A binder for this site had to cover exposed hydrophobic side chains while accommodating the acidic groups, amides and backbone atoms around them, which cost energy to strip of water. The target was a helix-turn-helix transcriptional regulator from Hyphomicrobiales, and the binder was an antibody Fv.

Target sequence: MITPAQCRAARATLDWSQQQLAEASKIGNATIRNFESGKSSPQNATLDVLRRALEAAGIVFLADGEQADGGPGVRLAKR

Starting design: VH: QVQLQESGPGLVKPSQTLSLTCTVSAYSITSRYRYNWIRQHPGKGLEWIGYIKINGFKVYNPSLKSRVTISRDTSKNQFSLKLSSVTAADTAVYYCARGNSEKDLDSWGQGTTLTVSS VL: DIQMTQSPSSLSASVGDRVTITCRASQNVASFLAWYQQKPGKVPKPLIYSASNLHSGVPSRFSGSGSGTDFTLTISSLQPEDVATYFCHQYFPLYRTFGAGTKLELK

This is the structural model for those sequences.
């Protein structure tokens, strides 16, 4: 499931506001804001909806160490 | 108020590479904008070619991707289009345009006609 | 690739008429849809962004509506200066596409 940091990074990659993600996912803006700020932990079903909306917009989420074809991006080093 | 101006050769022979430059004046190229190339074929609609951001991130139209290179020179407030292996089908008016994720293409250059003729 | 189908391809209307132009996306583009006006020999001019928001300086007779796949540009009372070709444009990440255009003429 996606983390708050991954959600912020995905939006930044798209140059999307939280409101634009809300429009694309049909998840309320307040839910996204509270999730990304760490104020709440939405249910896994809500996180799946957010993830799918970002993937439909072209985001590729990577598991730890995973290789996938895609454009330029960033990931946190293990070290 | 931002202004964009295209420049290029006007005429290119088939199989050559067309090269256009867009100069951005009044404001510097900034990280929040996308700098696009769009073309309009005679009597037809608009075709998006691609964009570049100041950090070098690029997106190209998949139908043109194999022939397109977009680059930027931030010290000159310029970005450029190269389209290789041109044919008569590449004859068009070429526009540069600035956009963002909210409003998309909010500022357009005046366009430059590029003719591919043998 | 998201295709934009714009209709009609051309229309004629009289001054004062309500004019409606439609655009359909082949996939959901949410509200990432813009409208442009192009007069003969001129560059495209932005009219509407985010499906329904007017650009600065655009007359209030222009309005946009829709979301997802179906979008409409409306001119509430046609004026002579509105003779132009109108394009819709989707900007859902990553790729951009334009509709083929609607040529609007006076009767």
């Amino acid at each position: 499931m996606i983390t708050p940091a991954q959600c912020r990074a995905a939006r930044a990659t798209l140059d999307w506001s939280q409101q634009q993600l809300a429009e694309a996912s049909k998840i309320g803006n307040a839910t996204i804001r509270n999730f990304e700020s760490g104020k709440s932990s939405p249910q896994n079903a809500t996180l799946d909806v957010l993830r799918r909306a970002l993937e439909a917009a072209g985001i590729v989420f990577l598991a730890d160490g995973e290789q996938a074809d895609g454009g330029p991006g960033v990931r946190l080093a293990k070290r | 108020q931002v202004q964009l101006q295209e420049s290029g050769p006007g005429l290119v022979k088939p199989s050559q590479t067309l090269s256009l430059t867009c100069t951005v004046s009044a404001y510097s190229i900034t990280s929040r904008y996308r700098y696009n190339w769009i073309r309009q074929h005679p009597g037809k609609g608009l075709e998006w070619i691609g964009y570049i951001k100041i950090n070098g991130f690029k997106v190209y139209n998949p139908s043109l991707k194999s022939r397109v290179t977009i680059s930027r020179d931030t010290s000159k407030n310029q970005f450029s289009l190269k389209l290789s292996s041109v044919t008569a089908a590449d004859t068009a008016v070429y526009y540069c345009a600035r956009g963002n994720s909210e409003k998309d293409l909010d500022s357009w250059g005046q366009g430059t006609t590029l003719t591919v003729s043998s | 690739d998201i295709q934009m189908t714009q209709s009609p391809s051309s229309l004629s209307a009289s001054v004062g008429d309500r004019v409606t132009i439609t655009c359909r996306a082949s996939q959901n583009v949410a509200s990432f849809l813009a409208w442009y006006q192009q007069k003969p020999g001129k560059v495209p001019k932005p009219l509407i962004y985010s499906a329904s928001n007017l650009h600065s300086g655009v007359p209030s007779r222009f309005s946009g509506s829709g979301s997802g796949t179906d979008f409409t540009l409306t001119i509430s009372s046609l004026q002579p200066e509105d003779v132009a070709t109108y394009f819709c444009h989707q900007y859902f990440p990553l790729y951009r596409t334009f509709g083929a255009g609607t040529k609007l003429e006076l009767k």

All structures and outcomes here were computed rather than measured, with each binding change reflecting how a structure prediction model rated that mutant's interface. Binder residues carry the prefix H: for the heavy chain or L: for the light chain, and target residues have no prefix. Numbering is sequential along each chain and follows no antibody scheme. The parent sequence means the best design at the time a mutant was made.

In the starting model, H:R34 and H:K53 formed salt bridges with D15, and H:R34 also hydrogen-bonded to the L14 backbone. H:S101 lay against D15, hydrogen-bonded to its backbone, and used its own backbone to bond with Q20. H:F57 rested on P72. The light chain gathered around W16, which touched L:F32, L:F92 and L:P93. Of these, L:F32 also met Q20, L:F92 covered A56 and A57, and L:P93 sat against L14 and A57.

## Mutant 1: H:102 and L:94

When E to S at position H:102 and L to F at position L:94 were introduced into the parent sequence, predicted binding weakened. H:E102 in CDR-H3 had only grazed Q20, as L:L94 in CDR-L3 had grazed A57. The mutant could not be placed reliably on the target, so the contacts did not show whether the lost charge or the bulkier ring mattered. Neither change was kept.

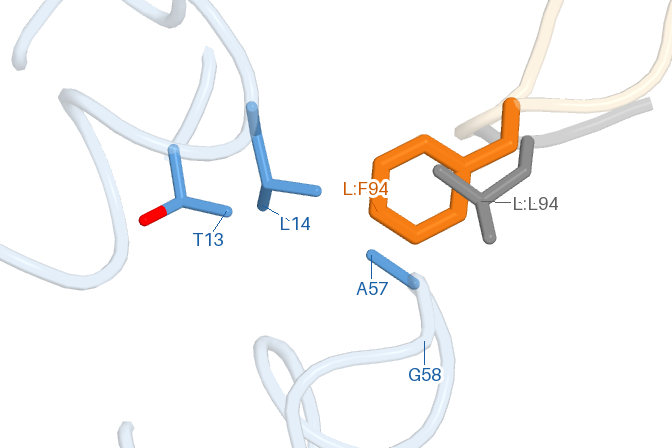
L to F at position L:94 is laid onto the parent's pose near T13, L14, A57 and G58, with the old side chain gray, the new one orange and target residues blue. Only one of the repeated predictions is pictured each time, with dashes for its possible hydrogen bonds; some don't hold up in repeat predictions, and the text doesn't count them.

## Mutant 2: H:57 and L:94

F to V at position H:57 and L to K at position L:94, when placed in the parent sequence, shifted modelled binding sharply for the worse. The pair removed the CDR-H2 ring that lay on P72 and put a charge beside the nonpolar A57. Either could have been costly, but the mutant's pose was too uncertain to tell. The parent sequence stayed as it was.

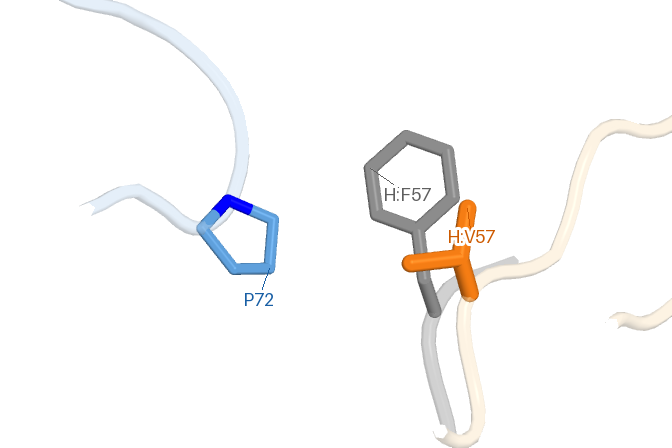
F to V at position H:57 is shown with target residue P72.

## Mutant 3: L:94

L to T at position L:94 was flagged in the prediction as probably much looser than the parent sequence, and was dropped. This single change showed that the position mattered, although the leucine had made only glancing contact with A57. No dependable pose emerged. One inference was that this spot suited a nonpolar aliphatic side chain better than a shorter one bearing a hydroxyl.

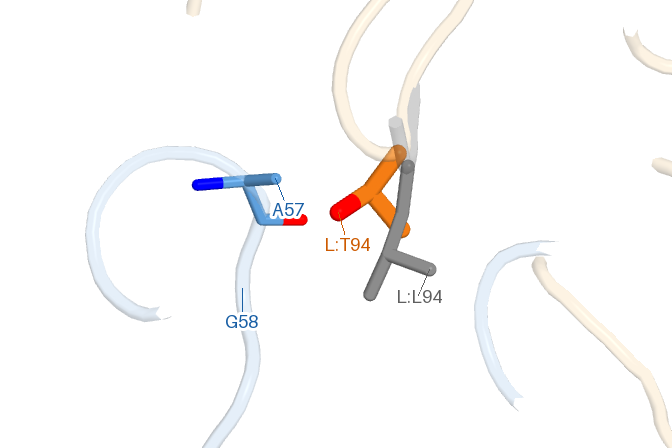
L to T at position L:94 is laid onto the parent's pose beside A57 and G58.

## Mutant 4: H:57 and H:101

Owing to F to L at position H:57 and S to D at position H:101, the complex was predicted to weaken greatly. H:F57 had covered P72, while H:S101 had fitted closely against D15 and bonded to its backbone. An aspartate there would bring two negative charges together, a plausible source of repulsion. With both changes made at once and no trustworthy pose, that remained a guess. Both were discarded.

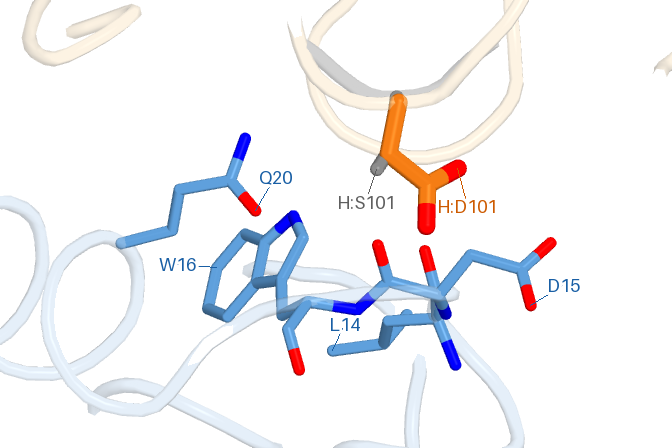
S to D at position H:101 is laid onto the parent's pose among L14, D15, W16 and Q20.

## Mutant 5: L:93

The comment on P to A at position L:93 was that it seemed to help predicted binding a great deal. The proline had pressed against L14, W16 and A57, whereas the alanine only brushed A57. In exchange, the neighbouring L:L94 gained a backbone-to-backbone hydrogen bond with A57, and L:Q27 gained a hydrogen bond to the A56 backbone.

Proline restricts the angles a backbone can adopt, so removing it may have let CDR-L3 settle into a better position for main-chain pairing. That would explain how a residue could touch less of the target and still improve the design. This mutant became the parent sequence.

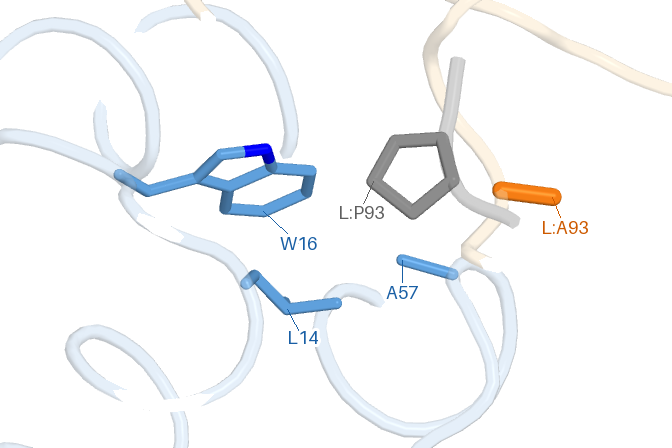
P to A at position L:93 is shown with L14, W16 and A57.

## Mutant 6: H:57 and L:31

With F to I at position H:57 and S to G at position L:31 introduced, computed binding was weakened. In the new parent, H:F57 had lightly touched T13 and P72, and L:S31 in CDR-L1 had hydrogen-bonded to E23. Neither replacement held a steady contact, and the bond from L:Q27 to A56 also disappeared. Isoleucine's shorter reach and glycine's lack of a hydroxyl could both have contributed. The changes were not carried forward.

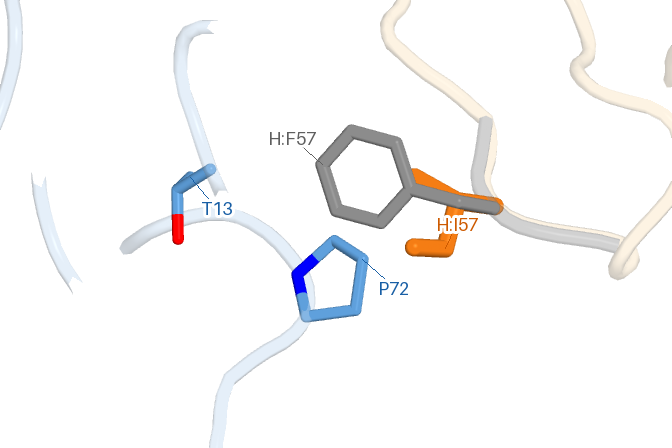
F to I at position H:57 is shown with T13 and P72.

## Mutant 7: H:34 and L:94

R to N at position H:34 and L to N at position L:94, once placed in the parent sequence, shifted predicted binding unfavorably. H:R34 in CDR-H1 had bonded to the L14 backbone and lain against D15 in a salt bridge, and the shorter, neutral asparagine did none of this. L:N94 kept the main-chain bond with A57 but lost the packing on L14 that leucine had in this parent. The L:Q27 bond to A56 went too. Lost charge pairing and lost nonpolar cover were both reasonable explanations, and the pair was set aside.

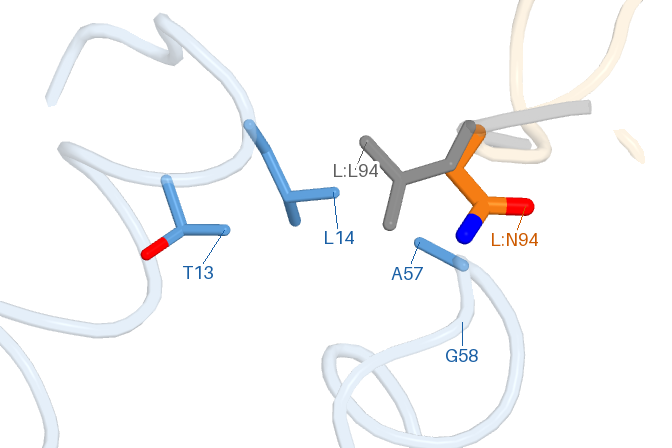
L to N at position L:94 is shown with T13, L14, A57 and G58.

## Mutant 8: L:32 and L:92

F to Q at position L:32 with F to T at position L:92 was flagged by the model as probably far looser than the parent sequence. L:Q32 lay against Q20 and hydrogen-bonded to it, but no longer reached W16. L:T92 still touched W16 and bonded to it through its own backbone, but gave up A56 and A57. Nearby, L:N28 gained a bond to the A24 backbone and L:A30 came against E23. The added polar contacts apparently could not replace two aromatic rings on a hydrophobic surface, and both phenylalanines were retained.

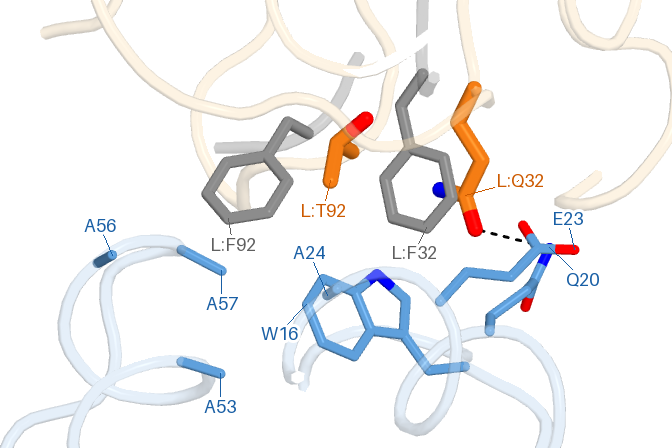
F to T at position L:92 and F to Q at position L:32 are shown with W16, Q20, E23, A24, A53, A56 and A57.

## Mutant 9: L:28 and L:31

Owing to N to L at position L:28 and S to D at position L:31, the modelled complex weakened. L:N28 had skimmed A24 and L:S31 had bonded to E23, while neither new residue stayed in contact with the target. Aspartate could not donate the hydrogen bond that serine had, and may have been repelled by E23, though its effect was not separated from the leucine's. The parent sequence was kept.

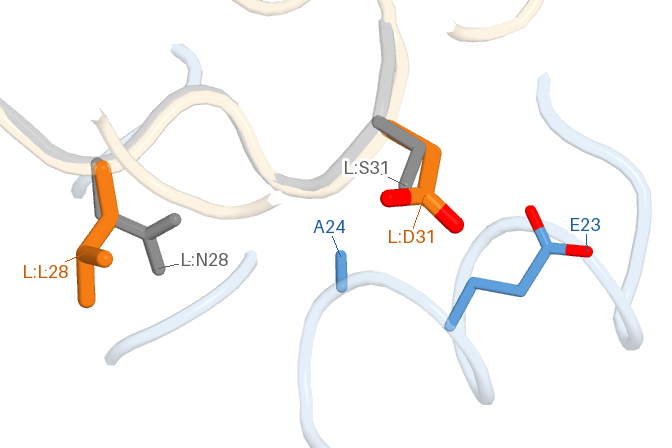
S to D at position L:31 and N to L at position L:28 are shown with E23 and A24.

## Mutant 10: H:32

The note on R to K at position H:32 was that it seemed not to matter for predicted binding. Neither side chain at this CDR-H1 position made a lasting contact with the target, and the positive charge was preserved, which was consistent with so little effect. The parent sequence was left unchanged.

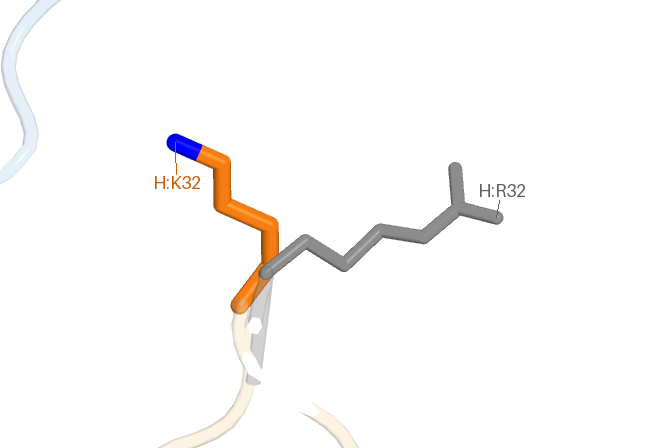
R to K at position H:32 is shown with no target residue near enough to draw.

## Mutant 11: L:93 and L:94

When A to S at position L:93 and L to I at position L:94 were introduced, predicted binding improved. Local contacts hardly differed: serine brushed A57 as alanine had, and isoleucine kept both the packing on L14 and the main-chain bond with A57. Elsewhere, L:F92 extended its contact to A24, while L:Q27 lost its bond to A56. A small residue followed by a branched hydrophobic one may have seated the loop and its phenylalanine more snugly, but neither change could be credited alone. Both entered the parent sequence.

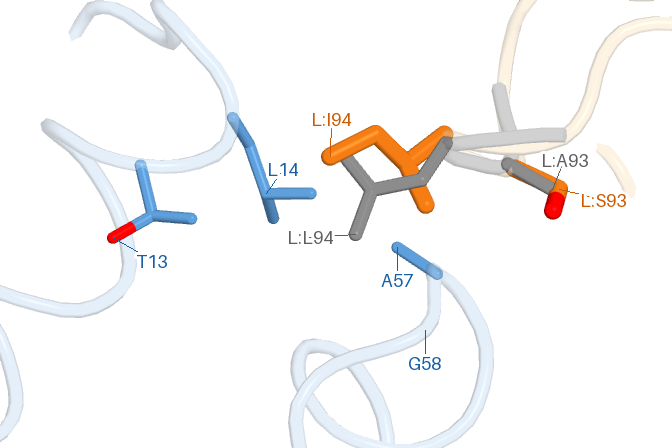
L to I at position L:94 and A to S at position L:93 are shown with T13, L14, A57 and G58.

## Mutant 12: H:32 and L:96

R to K at position H:32 and R to Q at position L:96, when placed in the parent sequence, shifted computed binding favorably. H:K32 now just reached D15, while L:96 in CDR-L3 had no stable target contact before or after. These contacts did not explain the gain. The lysine's earlier neutrality pointed toward L:Q96, but that test had used a different parent and the glutamine was never tried alone. Both changes were carried forward.

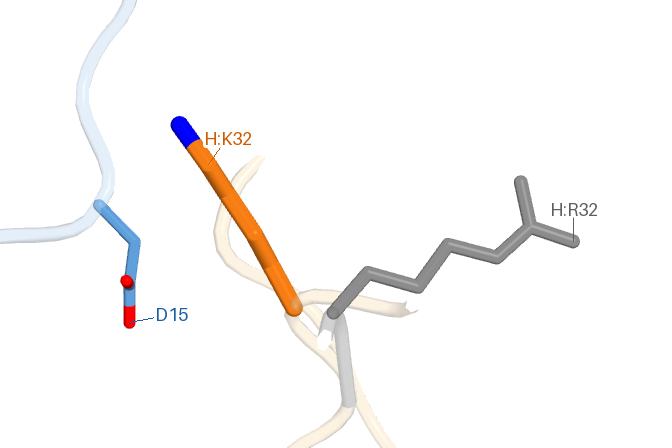
R to K at position H:32 is shown with D15.

## Mutant 13: L:93

S to L at position L:93 was flagged as probably looser in predicted binding than the parent sequence. Leucine packed against A57, where serine had only skimmed A56 and A57, but L:F92 lost its contact with A24. The larger side chain may have won its own contact at the cost of its neighbour's placement. Serine stayed.

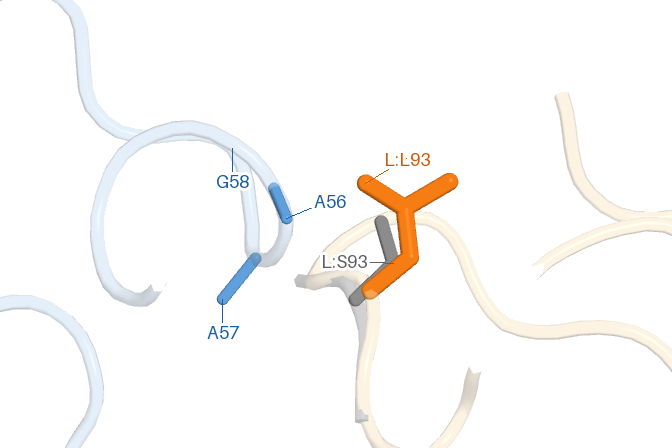
S to L at position L:93 is shown with A56, A57 and G58.

## Mutant 14: L:32 and L:93

As a result of F to L at position L:32 and S to R at position L:93, the complex was expected to weaken. L:L32 held on to W16 but lost Q20. L:R93 gained a hydrogen bond to the A56 backbone and H:K53 packed against D15, yet L:F92 again came away from A24. Reduced cover at L:32 and extra bulk at L:93 were both plausible causes, and neither change was adopted.

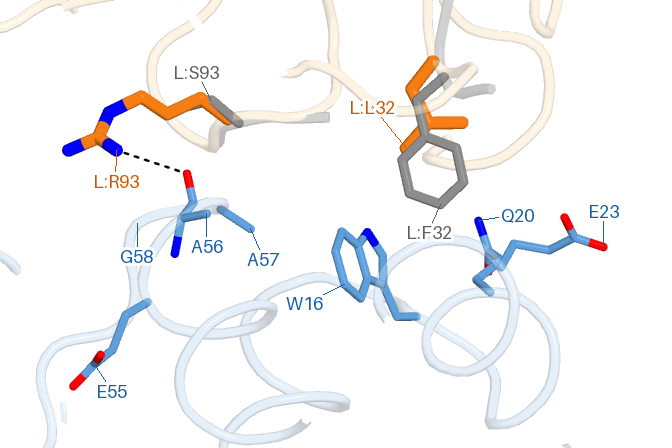
F to L at position L:32 and S to R at position L:93 are shown with W16, Q20, E23, E55, A56, A57 and G58.

## Mutant 15: H:57 and H:102

The comment on F to K at position H:57 with E to A at position H:102 was that the pair seemed to hurt modelled binding. The lysine left P72, lay against T13, bonded to the backbones of A12 and T13, and formed a salt bridge with D15. H:K53 also gained packing on D15, and H:A102 grazed Q20 as the glutamate had. The new polar contacts may not have repaid the cost of desolvating lysine and uncovering P72, although the alanine could also have contributed. The parent sequence stood.

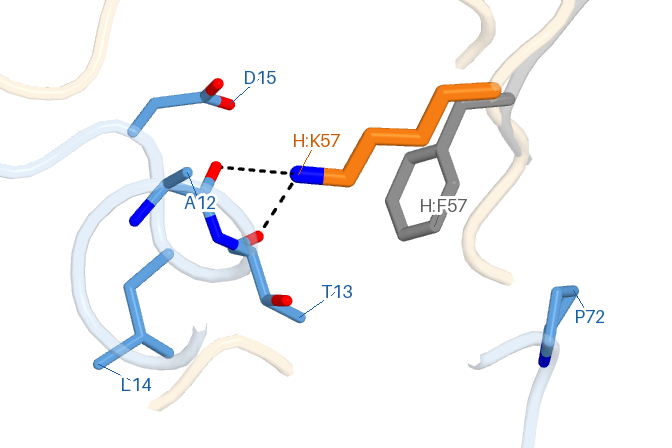
F to K at position H:57 is shown with A12, T13, L14, D15 and P72.

## Mutant 16: L:32 and L:92

When F to N at position L:32 and F to Y at position L:92 were introduced, predicted binding was greatly weakened. L:Y92 preserved the packing on W16, A24, A56 and A57 and added a bond to the A53 backbone, but L:N32 lost both W16 and Q20. The heavy chain's contacts shifted too: H:K103 took over from H:S101 in touching D15 and bonding to its backbone, and H:K53 gained packing there. Losing the L:32 ring looked the likelier cause, though tyrosine was not tested separately. Both changes were dropped.

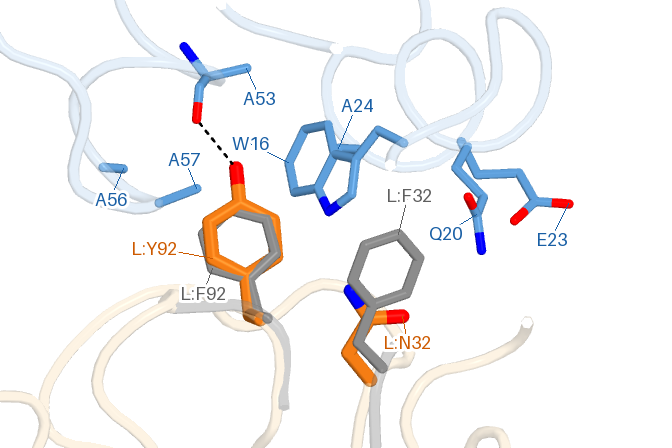
F to Y at position L:92 and F to N at position L:32 are shown with W16, Q20, E23, A24, A53, A56 and A57.

## Mutant 17: L:32 and L:93

F to Y at position L:32 and S to E at position L:93, when placed in the parent sequence, shifted computed binding far in the unfavorable direction. L:Y32 lay against Q20 and bonded to its backbone, but lost W16. L:E93 pressed on A57, and H:K53 gained packing on D15. The hydroxyl may have drawn the ring off the tryptophan, and a large charged residue probably suited the surface at A57 poorly. Neither change was kept.

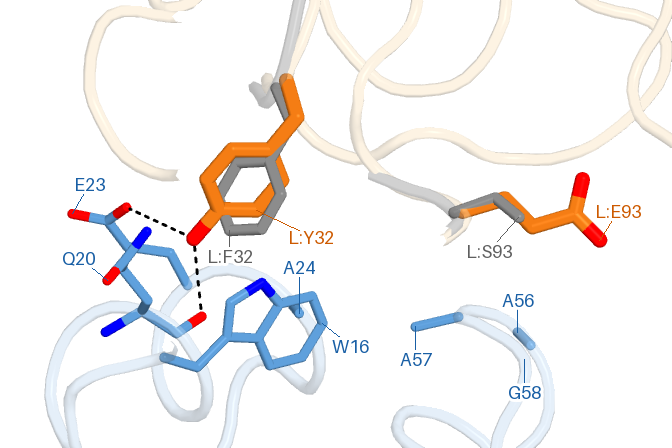
F to Y at position L:32 and S to E at position L:93 are shown with W16, Q20, E23, A24, A56, A57 and G58.

## The resulting design

The best design overall was mutant 12, which had a confidently modelled interface and was predicted to bind far better than the start. Its net changes were R to K at position H:32, P to S at position L:93, L to I at position L:94 and R to Q at position L:96.

Final design: VH: QVQLQESGPGLVKPSQTLSLTCTVSAYSITSKYRYNWIRQHPGKGLEWIGYIKINGFKVYNPSLKSRVTISRDTSKNQFSLKLSSVTAADTAVYYCARGNSEKDLDSWGQGTTLTVSS VL: DIQMTQSPSSLSASVGDRVTITCRASQNVASFLAWYQQKPGKVPKPLIYSASNLHSGVPSRFSGSGSGTDFTLTISSLQPEDVATYFCHQYFSIYQTFGAGTKLELK

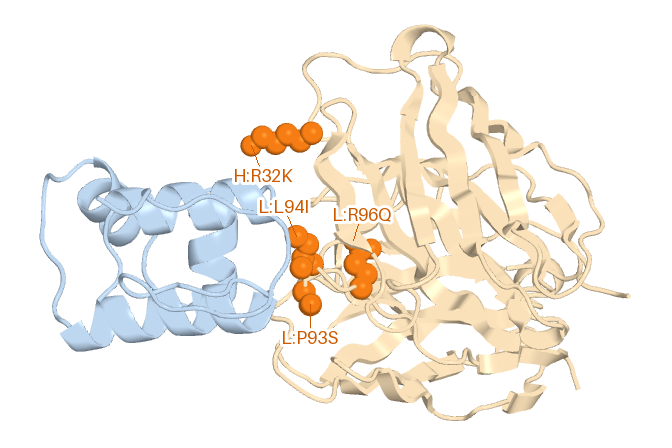
The whole final complex is shown with the target pale blue, the binder pale orange and the side chains that differ from the start as orange spheres.

## What the predictions favored

On the light chain, the predictions favored hydrophobic cover, with phenylalanine at L:32 against W16 and Q20, and phenylalanine at L:92 across W16, A24, A56 and A57. Every mutant that replaced either ring fared worse, though each carried two changes. Single changes gave firmer evidence for a small residue at L:93, where alanine beat proline and serine beat leucine. At L:94 the preference was for leucine or isoleucine, with the side chain on L14 and the backbone paired with A57.

On the heavy chain, the favored designs met D15 with positive side chains at H:34 and H:53 and a small, neutral hydrogen-bonding residue at H:101, and kept phenylalanine at H:57 by P72. Support here came from contacts and paired changes, and H:53 was never varied.

The predictions argued against proline or bulk at L:93, polar residues at L:94 and, more tentatively, acidic residues facing D15 or E23. They also disfavored trading aromatic packing for extra hydrogen bonds or salt bridges, since mutants that made this trade were consistently expected to bind less well.